The target was a PepSY domain-containing protein from a Candidatus Bathyarchaeota archaeon.

Target sequence: MSVPYGRYEEAYKAIHSALSNISAPPPGKKVTKLEFSWNVDGSVHTIKFYEGTELLFTLTFDWNVDGTLKNVVRS

Starting minibinder sequence: SNHEFAKIFKSLILLYILAYIIKETLEGGIVEERKYMERIKRQLKRNLKKVNEMLDYVIKNGASEELIEFGKEAKEVTEEAIKVVEKKLQ

Computed backbone of the complex, before any changes:
Amino acid sequence: MSVPYGRYEEAYKAIHSALSNISAPPPGKKVTKLEFSWNVDGSVHTIKFYEGTELLFTLTFDWNVDGTLKNVVRS
Amino acid sequence: SNHEFAKIFKSLILLYILAYIIKETLEGGIVEERKYMERIKRQLKRNLKKVNEMLDYVIKNGASEELIEFGKEAKEVTEEAIKVVEKKLQ
């Protein structure tokens, strides 16, 4: 989707910056594989980011009971 | 209220982030295990339902144009992620 005249360009930039902060690999590393884990109710629990067999980092998803996301933590 | 809109905005951002990660990694050719594709699709469809509910709420309750437009973006990226997953399941 395009954003003419930068209508939400600053918001897009802020969101993509946040994505980069939370999902960017460490310097000099490249993500080659993701691994998902699941809560009992079927929701995503974690996403693990690998380079080959090396775990680079993990995103952990904390869900509200109503099905919305409460938090995402990088470790 | 402004408190409710702030909670919705945070939730939309987080759901946007999850959908965007899924879309980009699958489009980028980072191979996910195919056994999880149905689960990913179910998660995204649950998310789309919640995004639609939040978008409807903020429209009906007169949220700012900026929040409404971001809700539409979250809906769009979630729909795009679902399409990518459906292609992988073909």

Every structure and binding outcome described here came from computational prediction, not from measurement.

The first trial changed the binder's tyrosine 20 to arginine and glutamate 66 to isoleucine, and brought a predicted gain. Position 20, in the first helix, still lay against the target's Leu19, and position 66, in the third, against its Tyr8. Isoleucine may have suited that aromatic ring better than a charged side chain did, but neither replacement was tested alone. Both were carried forward.

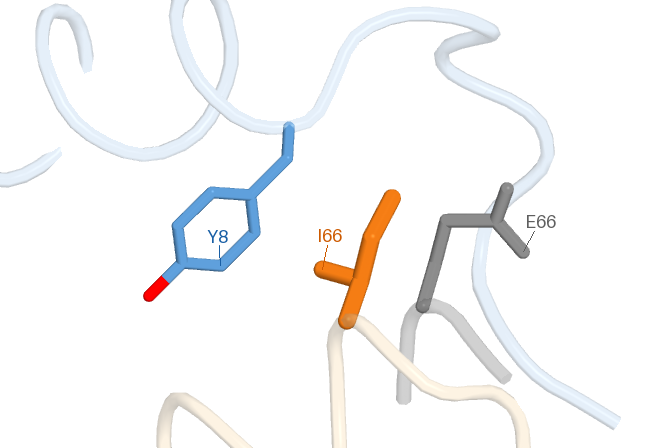
Glutamate 66 to isoleucine beside the target's Tyr8, with the old side chain gray, the new one orange and the target blue. The close-ups each come from a single predicted structure, whose polar contacts are dashed; the text counts only contacts that most of the models share.

Next came leucine 15 to histidine and arginine 20 to tyrosine, with no appreciable predicted change. In the first helix, His15 gave up leucine's contact with the target's Trp63, but reached its Thr68 and hydrogen-bonded to the backbone of its Leu69. Tyr20 stayed on the target's Leu19. The new polar bond may have offset lost hydrophobic contact. Neither replacement was kept.

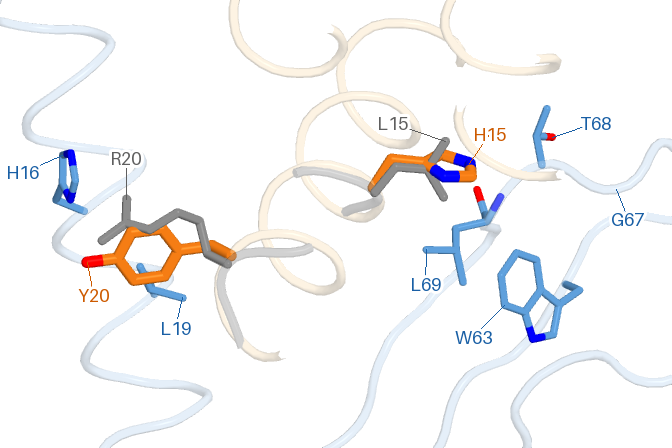
Leucine 15 to histidine and arginine 20 to tyrosine, near the target's Leu19, Trp63 and Leu69.

In the second helix, changing lysine 50 to phenylalanine and methionine 54 to histidine produced a large predicted loss. Phenylalanine could not supply lysine's hydrogen bond to the backbone of the target's Asp66, and histidine only grazed the target's Thr68, where methionine had rested. The binder's Ser11 and Arg46 also lost hydrogen bonds, suggesting that the pair had disturbed the wider fit against the target's loops.

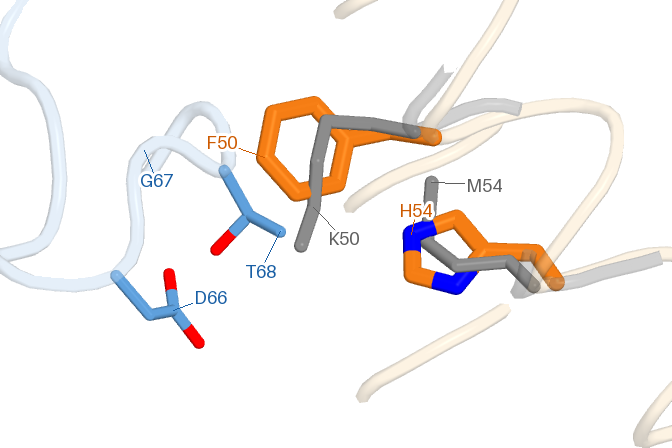
Lysine 50 to phenylalanine and methionine 54 to histidine, by the target's Asp66, Gly67 and Thr68.

Arginine 46 to glutamate, with lysine 50 to arginine, also gave a large predicted loss. Arg50 preserved the bond to the backbone of the target's Asp66. Glu46, however, made no lasting contact, whereas arginine had bonded to the backbone of the target's Asp41 and touched its Gly42. Glutamate cannot donate a hydrogen bond to a backbone carbonyl, which made position 46 the likelier cause.

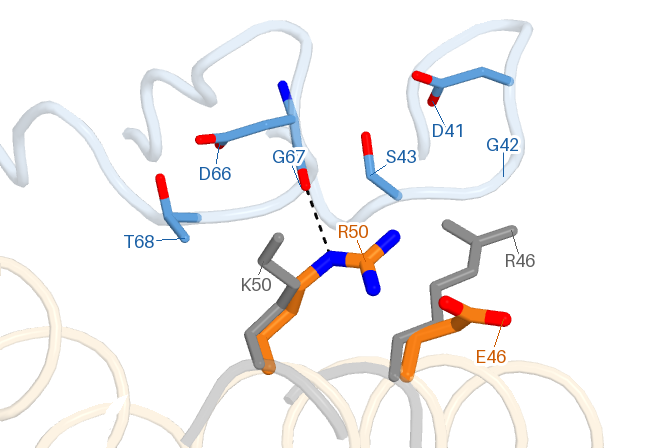
Arginine 46 to glutamate and lysine 50 to arginine, near the target's Asp41, Gly42 and Asp66.

The fifth trial, threonine 25 to glycine and tyrosine 36 to alanine, yielded a predicted gain. Gly25 lost most of threonine's contact with the target's Leu34, while position 36 only skimmed the target before and after. Yet the binder's Ile22 now met the target's Phe36, and its Ile30 met the target's Leu34. Removing bulk may have let these hydrophobic residues settle against the target's strand. This became the best design so far.

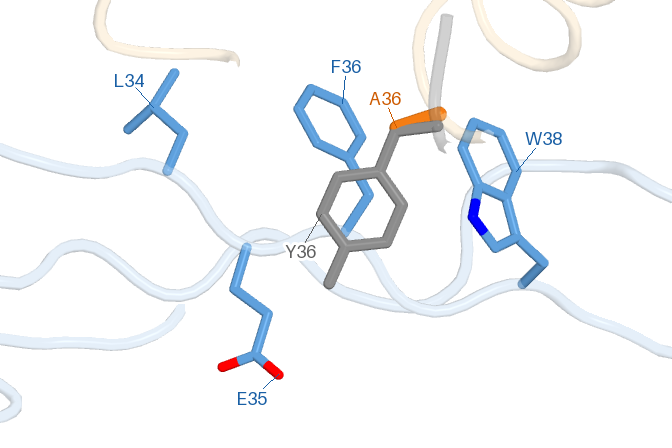
Tyrosine 36 to alanine, opposite the target's Leu34, Phe36 and Trp38.

Changing methionine 37 to tyrosine and glutamate 73 to methionine left predicted binding about level. Position 37 had no stable contact with the target in either form. Met73 stayed against the target's Tyr12 without glutamate's hydrogen bond, perhaps an even trade of polar for hydrophobic contact. The pair was set aside.

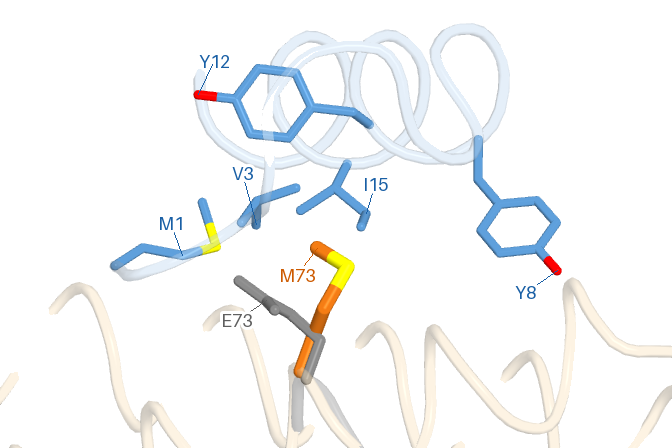
Glutamate 73 to methionine, near the target's Tyr8, Tyr12 and Ile15.

The seventh trial combined leucine 15 to histidine, arginine 20 to tyrosine and glutamate 69 to leucine, and the prediction hardly moved. His15 again exchanged contact with the target's Trp63 for a bond to the target's backbone. The binder's Tyr20 and Leu69 touched the same target residues as their predecessors, Leu19 and Tyr8 respectively. None of these replacements was retained.

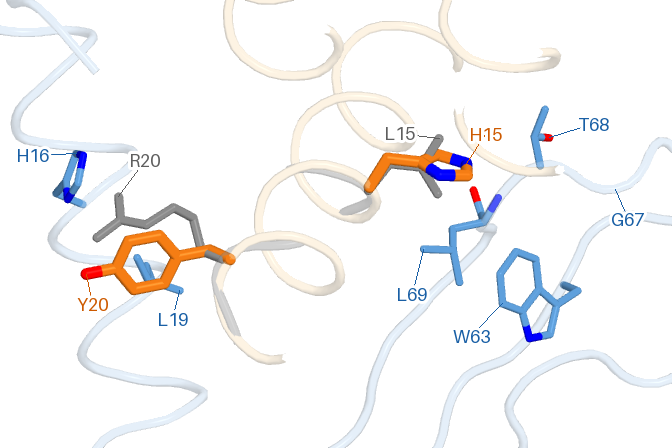
Leucine 15 to histidine and arginine 20 to tyrosine, with the target's Leu19, Trp63 and Leu69.

Along the first helix, lysine 10 to glutamate, serine 11 to tryptophan and leucine 14 to methionine were together predicted to be neutral. Glu10 lost lysine's bond to the backbone of the target's Lys70, although Met14 added contact with that residue. Trp11 kept a bond to the backbone of the target's Leu69 and also leaned on its Thr68. These effects may have cancelled, and the best design so far stood.

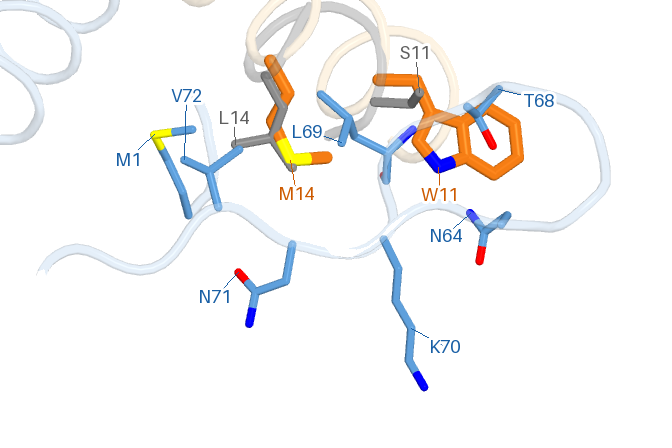
Serine 11 to tryptophan and leucine 14 to methionine, along the target's Thr68 through Val72.

Arginine 20 to tyrosine and glutamate 69 to leucine, tried as a pair, gave neither a predicted gain nor a loss. The tyrosine ring reached the target's His16 as well as its Leu19, while the new leucine remained on the target's Tyr8. The binder's Ile17 lost touch with the target's Ile22, so contact seemed to have been redistributed more than improved. The pair was not adopted.

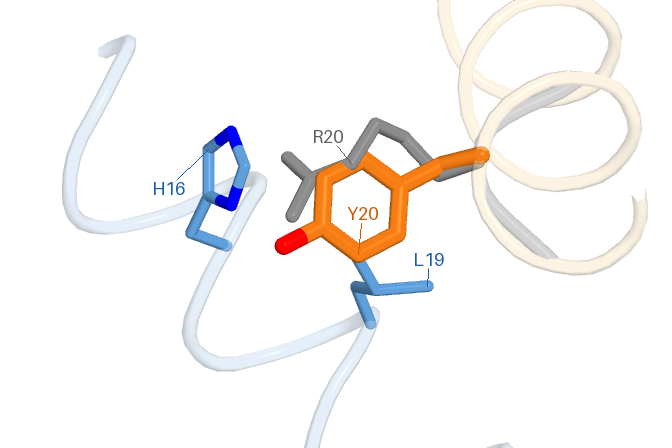
Arginine 20 to tyrosine, beside the target's His16 and Leu19.

With lysine 50 to serine and glutamate 65 to tyrosine, predicted binding was again essentially unchanged. Serine bonded to the target's backbone at Gly67 instead of Asp66, suggesting that a short polar side chain could also serve this loop. Glu65 had only brushed the target's Val3 and Pro4, and Tyr65 found no lasting partner. Both replacements were dropped.

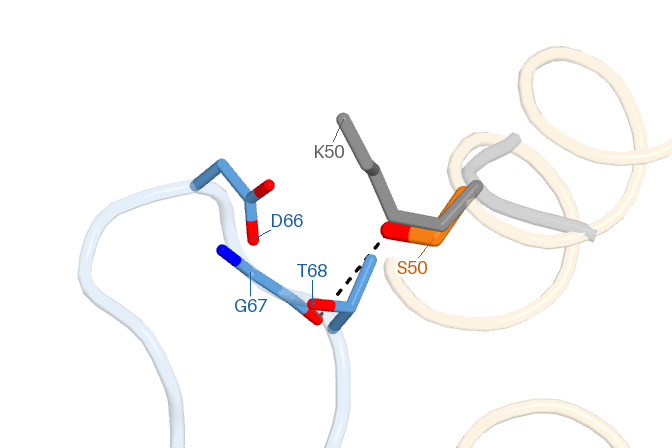
Lysine 50 to serine, by the target's Asp66, Gly67 and Thr68.

The eleventh trial joined arginine 20 to tyrosine, glutamate 69 to leucine and glutamate 73 to methionine, for a predicted gain. Where the glutamates had touched only the target's Tyr8 and Tyr12, leucine now covered its Val3, Arg7, Tyr8 and Ala11, and methionine its Tyr8, Ala11 and Tyr12. Tyr20 again added the target's His16. Each replacement had appeared in a neutral trial, so the benefit seemed to depend on combining them. Leucine and methionine, one helical turn apart, may have formed a continuous hydrophobic surface against the target's helix. All three entered the best design so far.

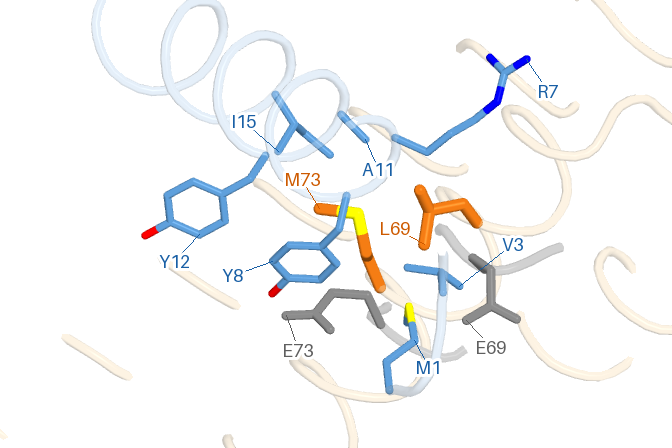
Glutamate 69 to leucine and glutamate 73 to methionine, facing the target's Val3, Arg7, Tyr8, Ala11 and Tyr12.

Leucine 14 to tryptophan and phenylalanine 70 to leucine made little predicted difference. The larger Trp14 kept leucine's partners and added the target's Ile22. The smaller Leu70 left the target's Ala11 and scarcely reached its Ile15. Extra contact at one site may have balanced the reduction at the other, and neither replacement was kept.

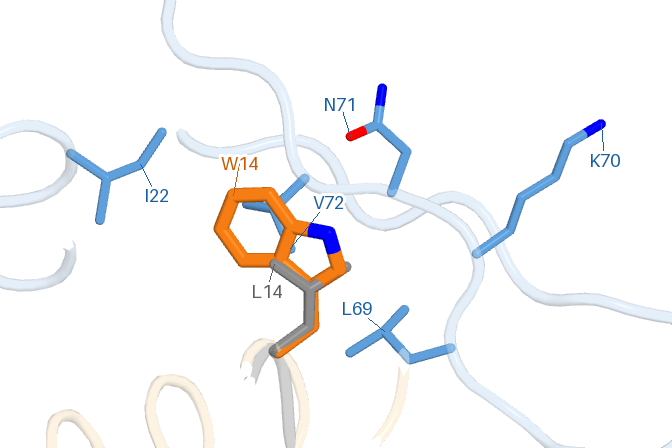
Leucine 14 to tryptophan, among the target's Ile22, Leu69, Asn71 and Val72.

After lysine 10 to alanine and isoleucine 30 to leucine, the prediction likewise held steady. Ala10 lost the bond to the backbone of the target's Lys70, which therefore looked dispensable. In the binder's loop, Leu30 added contact with the target's Val31 and preserved the backbone-to-backbone hydrogen bond with its Leu34. The best design so far stayed as it was.

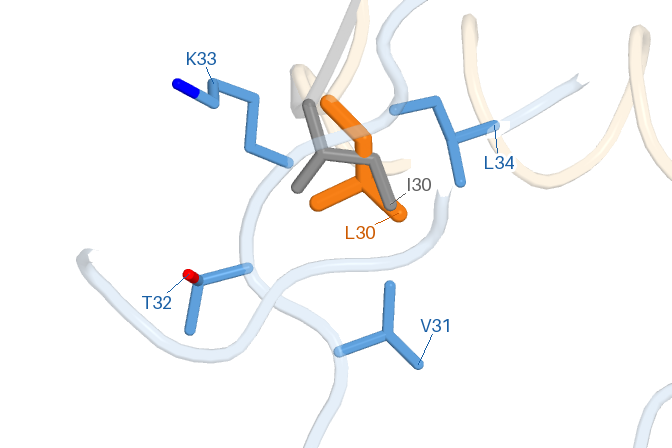
Isoleucine 30 to leucine, alongside the target's Val31 through Leu34.

The fourteenth trial changed leucine 18 to glycine and isoleucine 40 to glutamate, and the predicted loss was large. The binder could no longer be placed reliably on the target, so no new contacts could be read. Leu18 had rested against the target's Phe61 and Trp63, and Ile40 against its Phe36 and Trp38. A cavity, a helix loosened by glycine and a charge beside aromatic rings could each have contributed.

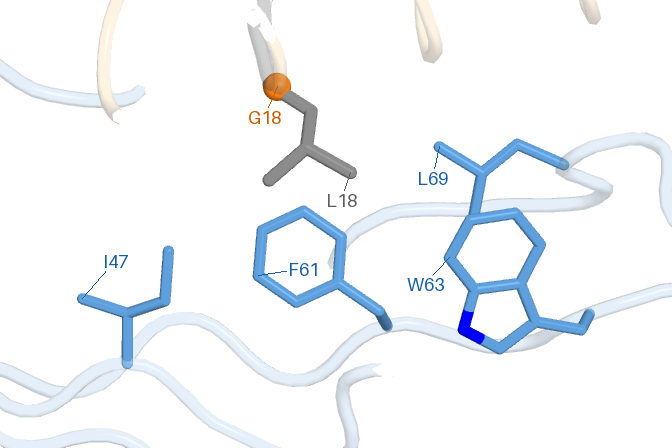
Leucine 18 to glycine, overlaid on the earlier design's pose, near the target's Phe61 and Trp63.

At the same positions, leucine 18 to tyrosine and isoleucine 40 to valine caused another large predicted loss. Tyr18 kept the target's Phe61 and reached its Val44 and Ile47, but left its Trp63. Val40 retained isoleucine's aromatic partners. Tyrosine may have been too bulky or polar for this hydrophobic pocket, though the shorter valine could also have fitted less snugly.

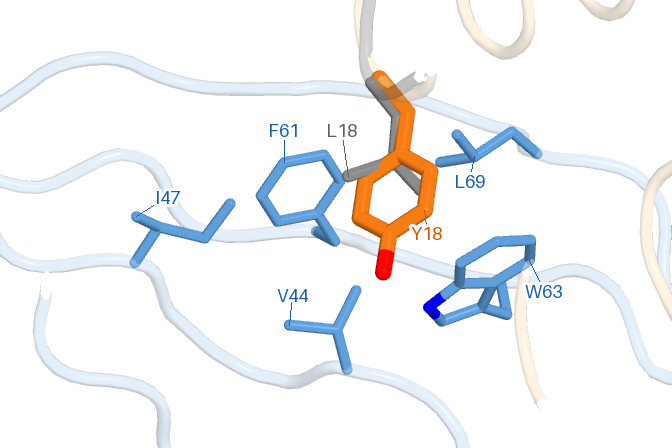
Leucine 18 to tyrosine, among the target's Val44, Ile47, Phe61 and Trp63.

Serine 11 to glutamate and tyrosine 20 to leucine led to a predicted loss. Glu11 bonded to the target's Asn64 and Thr68 in place of serine's bond to the backbone of its Leu69, and Leu20 did not reach the target's His16. The salt bridge from the binder's Lys7 to the target's Asp66 also disappeared. An added negative charge near that aspartate, or reduced coverage of the target's helix, might have been responsible.

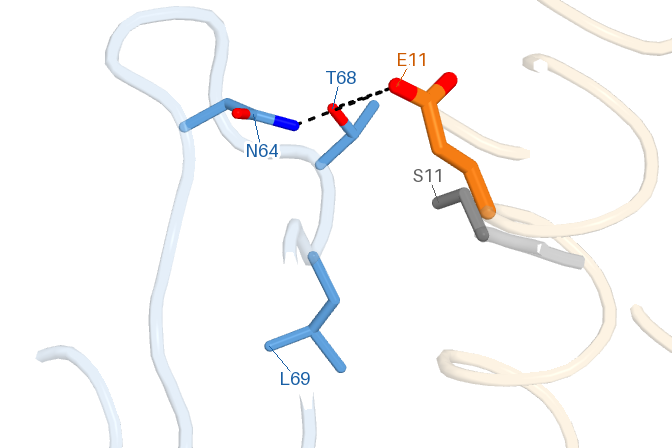
Serine 11 to glutamate, near the target's Asn64, Thr68 and Leu69.

The next trial brought together leucine 14 to alanine, arginine 39 to leucine and methionine 73 to lysine, at a large predicted loss. Ala14 still touched the target's Leu69 but fell short of its Asn71 and Val72. Lys73 gave up methionine's contacts with the target's helix, whereas Leu39 stayed on the target's Trp38. Thinner hydrophobic contact at positions 14 and 73 was a plausible cause, although the effects could not be separated.

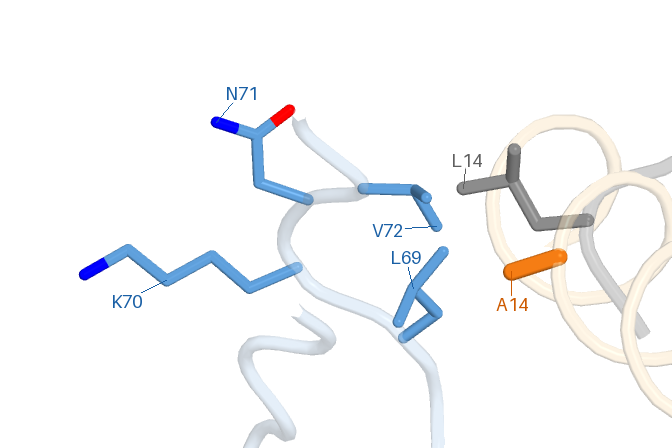
Leucine 14 to alanine, opposite the target's Leu69, Asn71 and Val72.

When leucine 15 to proline was paired with leucine 69 to aspartate, a large predicted loss followed. Pro15 lost the target's Trp63 and hardly met its Leu69, and proline may also have distorted the first helix. Asp69 formed a salt bridge with the target's Arg7 but no longer reached its Val3 or Ala11. The new charge pair apparently could not make up for the combined damage.

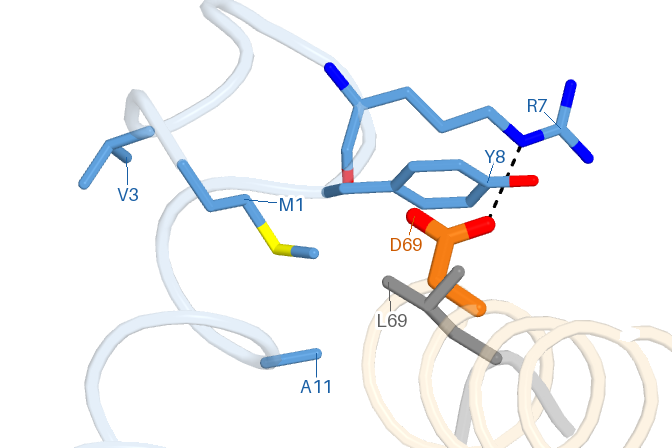
Leucine 69 to aspartate, near the target's Val3, Arg7, Tyr8 and Ala11.

The best design overall came from the eleventh trial and represented a large predicted gain over the start. It carried threonine 25 to glycine, tyrosine 36 to alanine, glutamate 66 to isoleucine, glutamate 69 to leucine and glutamate 73 to methionine, with position 20 back at its original tyrosine.

Final sequence: SNHEFAKIFKSLILLYILAYIIKEGLEGGIVEERKAMERIKRQLKRNLKKVNEMLDYVIKNGASEILILFGKMAKEVTEEAIKVVEKKLQ

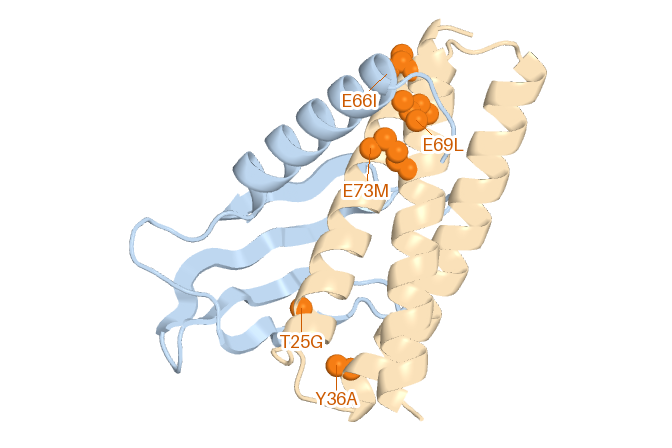
The whole final complex, with the target pale blue, the binder pale orange and side chains that differ from the start as orange spheres.

Against this target, the predictions favored a broad hydrophobic interface. At its center, the binder's aliphatic Leu18 and Ile40 met the target's aromatic Phe36, Trp38, Phe61 and Trp63. Position 14 accepted leucine or a larger hydrophobic residue, and loop position 30 accepted isoleucine or leucine. The target's helix was best covered by the binder's Tyr20, Ile66, Leu69, Phe70 and Met73 in combination, while small residues were favored jointly at positions 25 and 36.

Around that center, the predictions favored hydrogen-bond donors facing the backbone of the target's loops: serine or tryptophan at binder position 11, arginine at 46, and lysine or serine at 50. The things to avoid were inferred from combined replacements. They included shrinking the binder's Leu14, shrinking or enlarging Leu18 while altering Ile40, putting proline in the first helix, placing charges at positions 40, 69 or 73, and giving up the backbone hydrogen bonds made from positions 11, 46 and 50.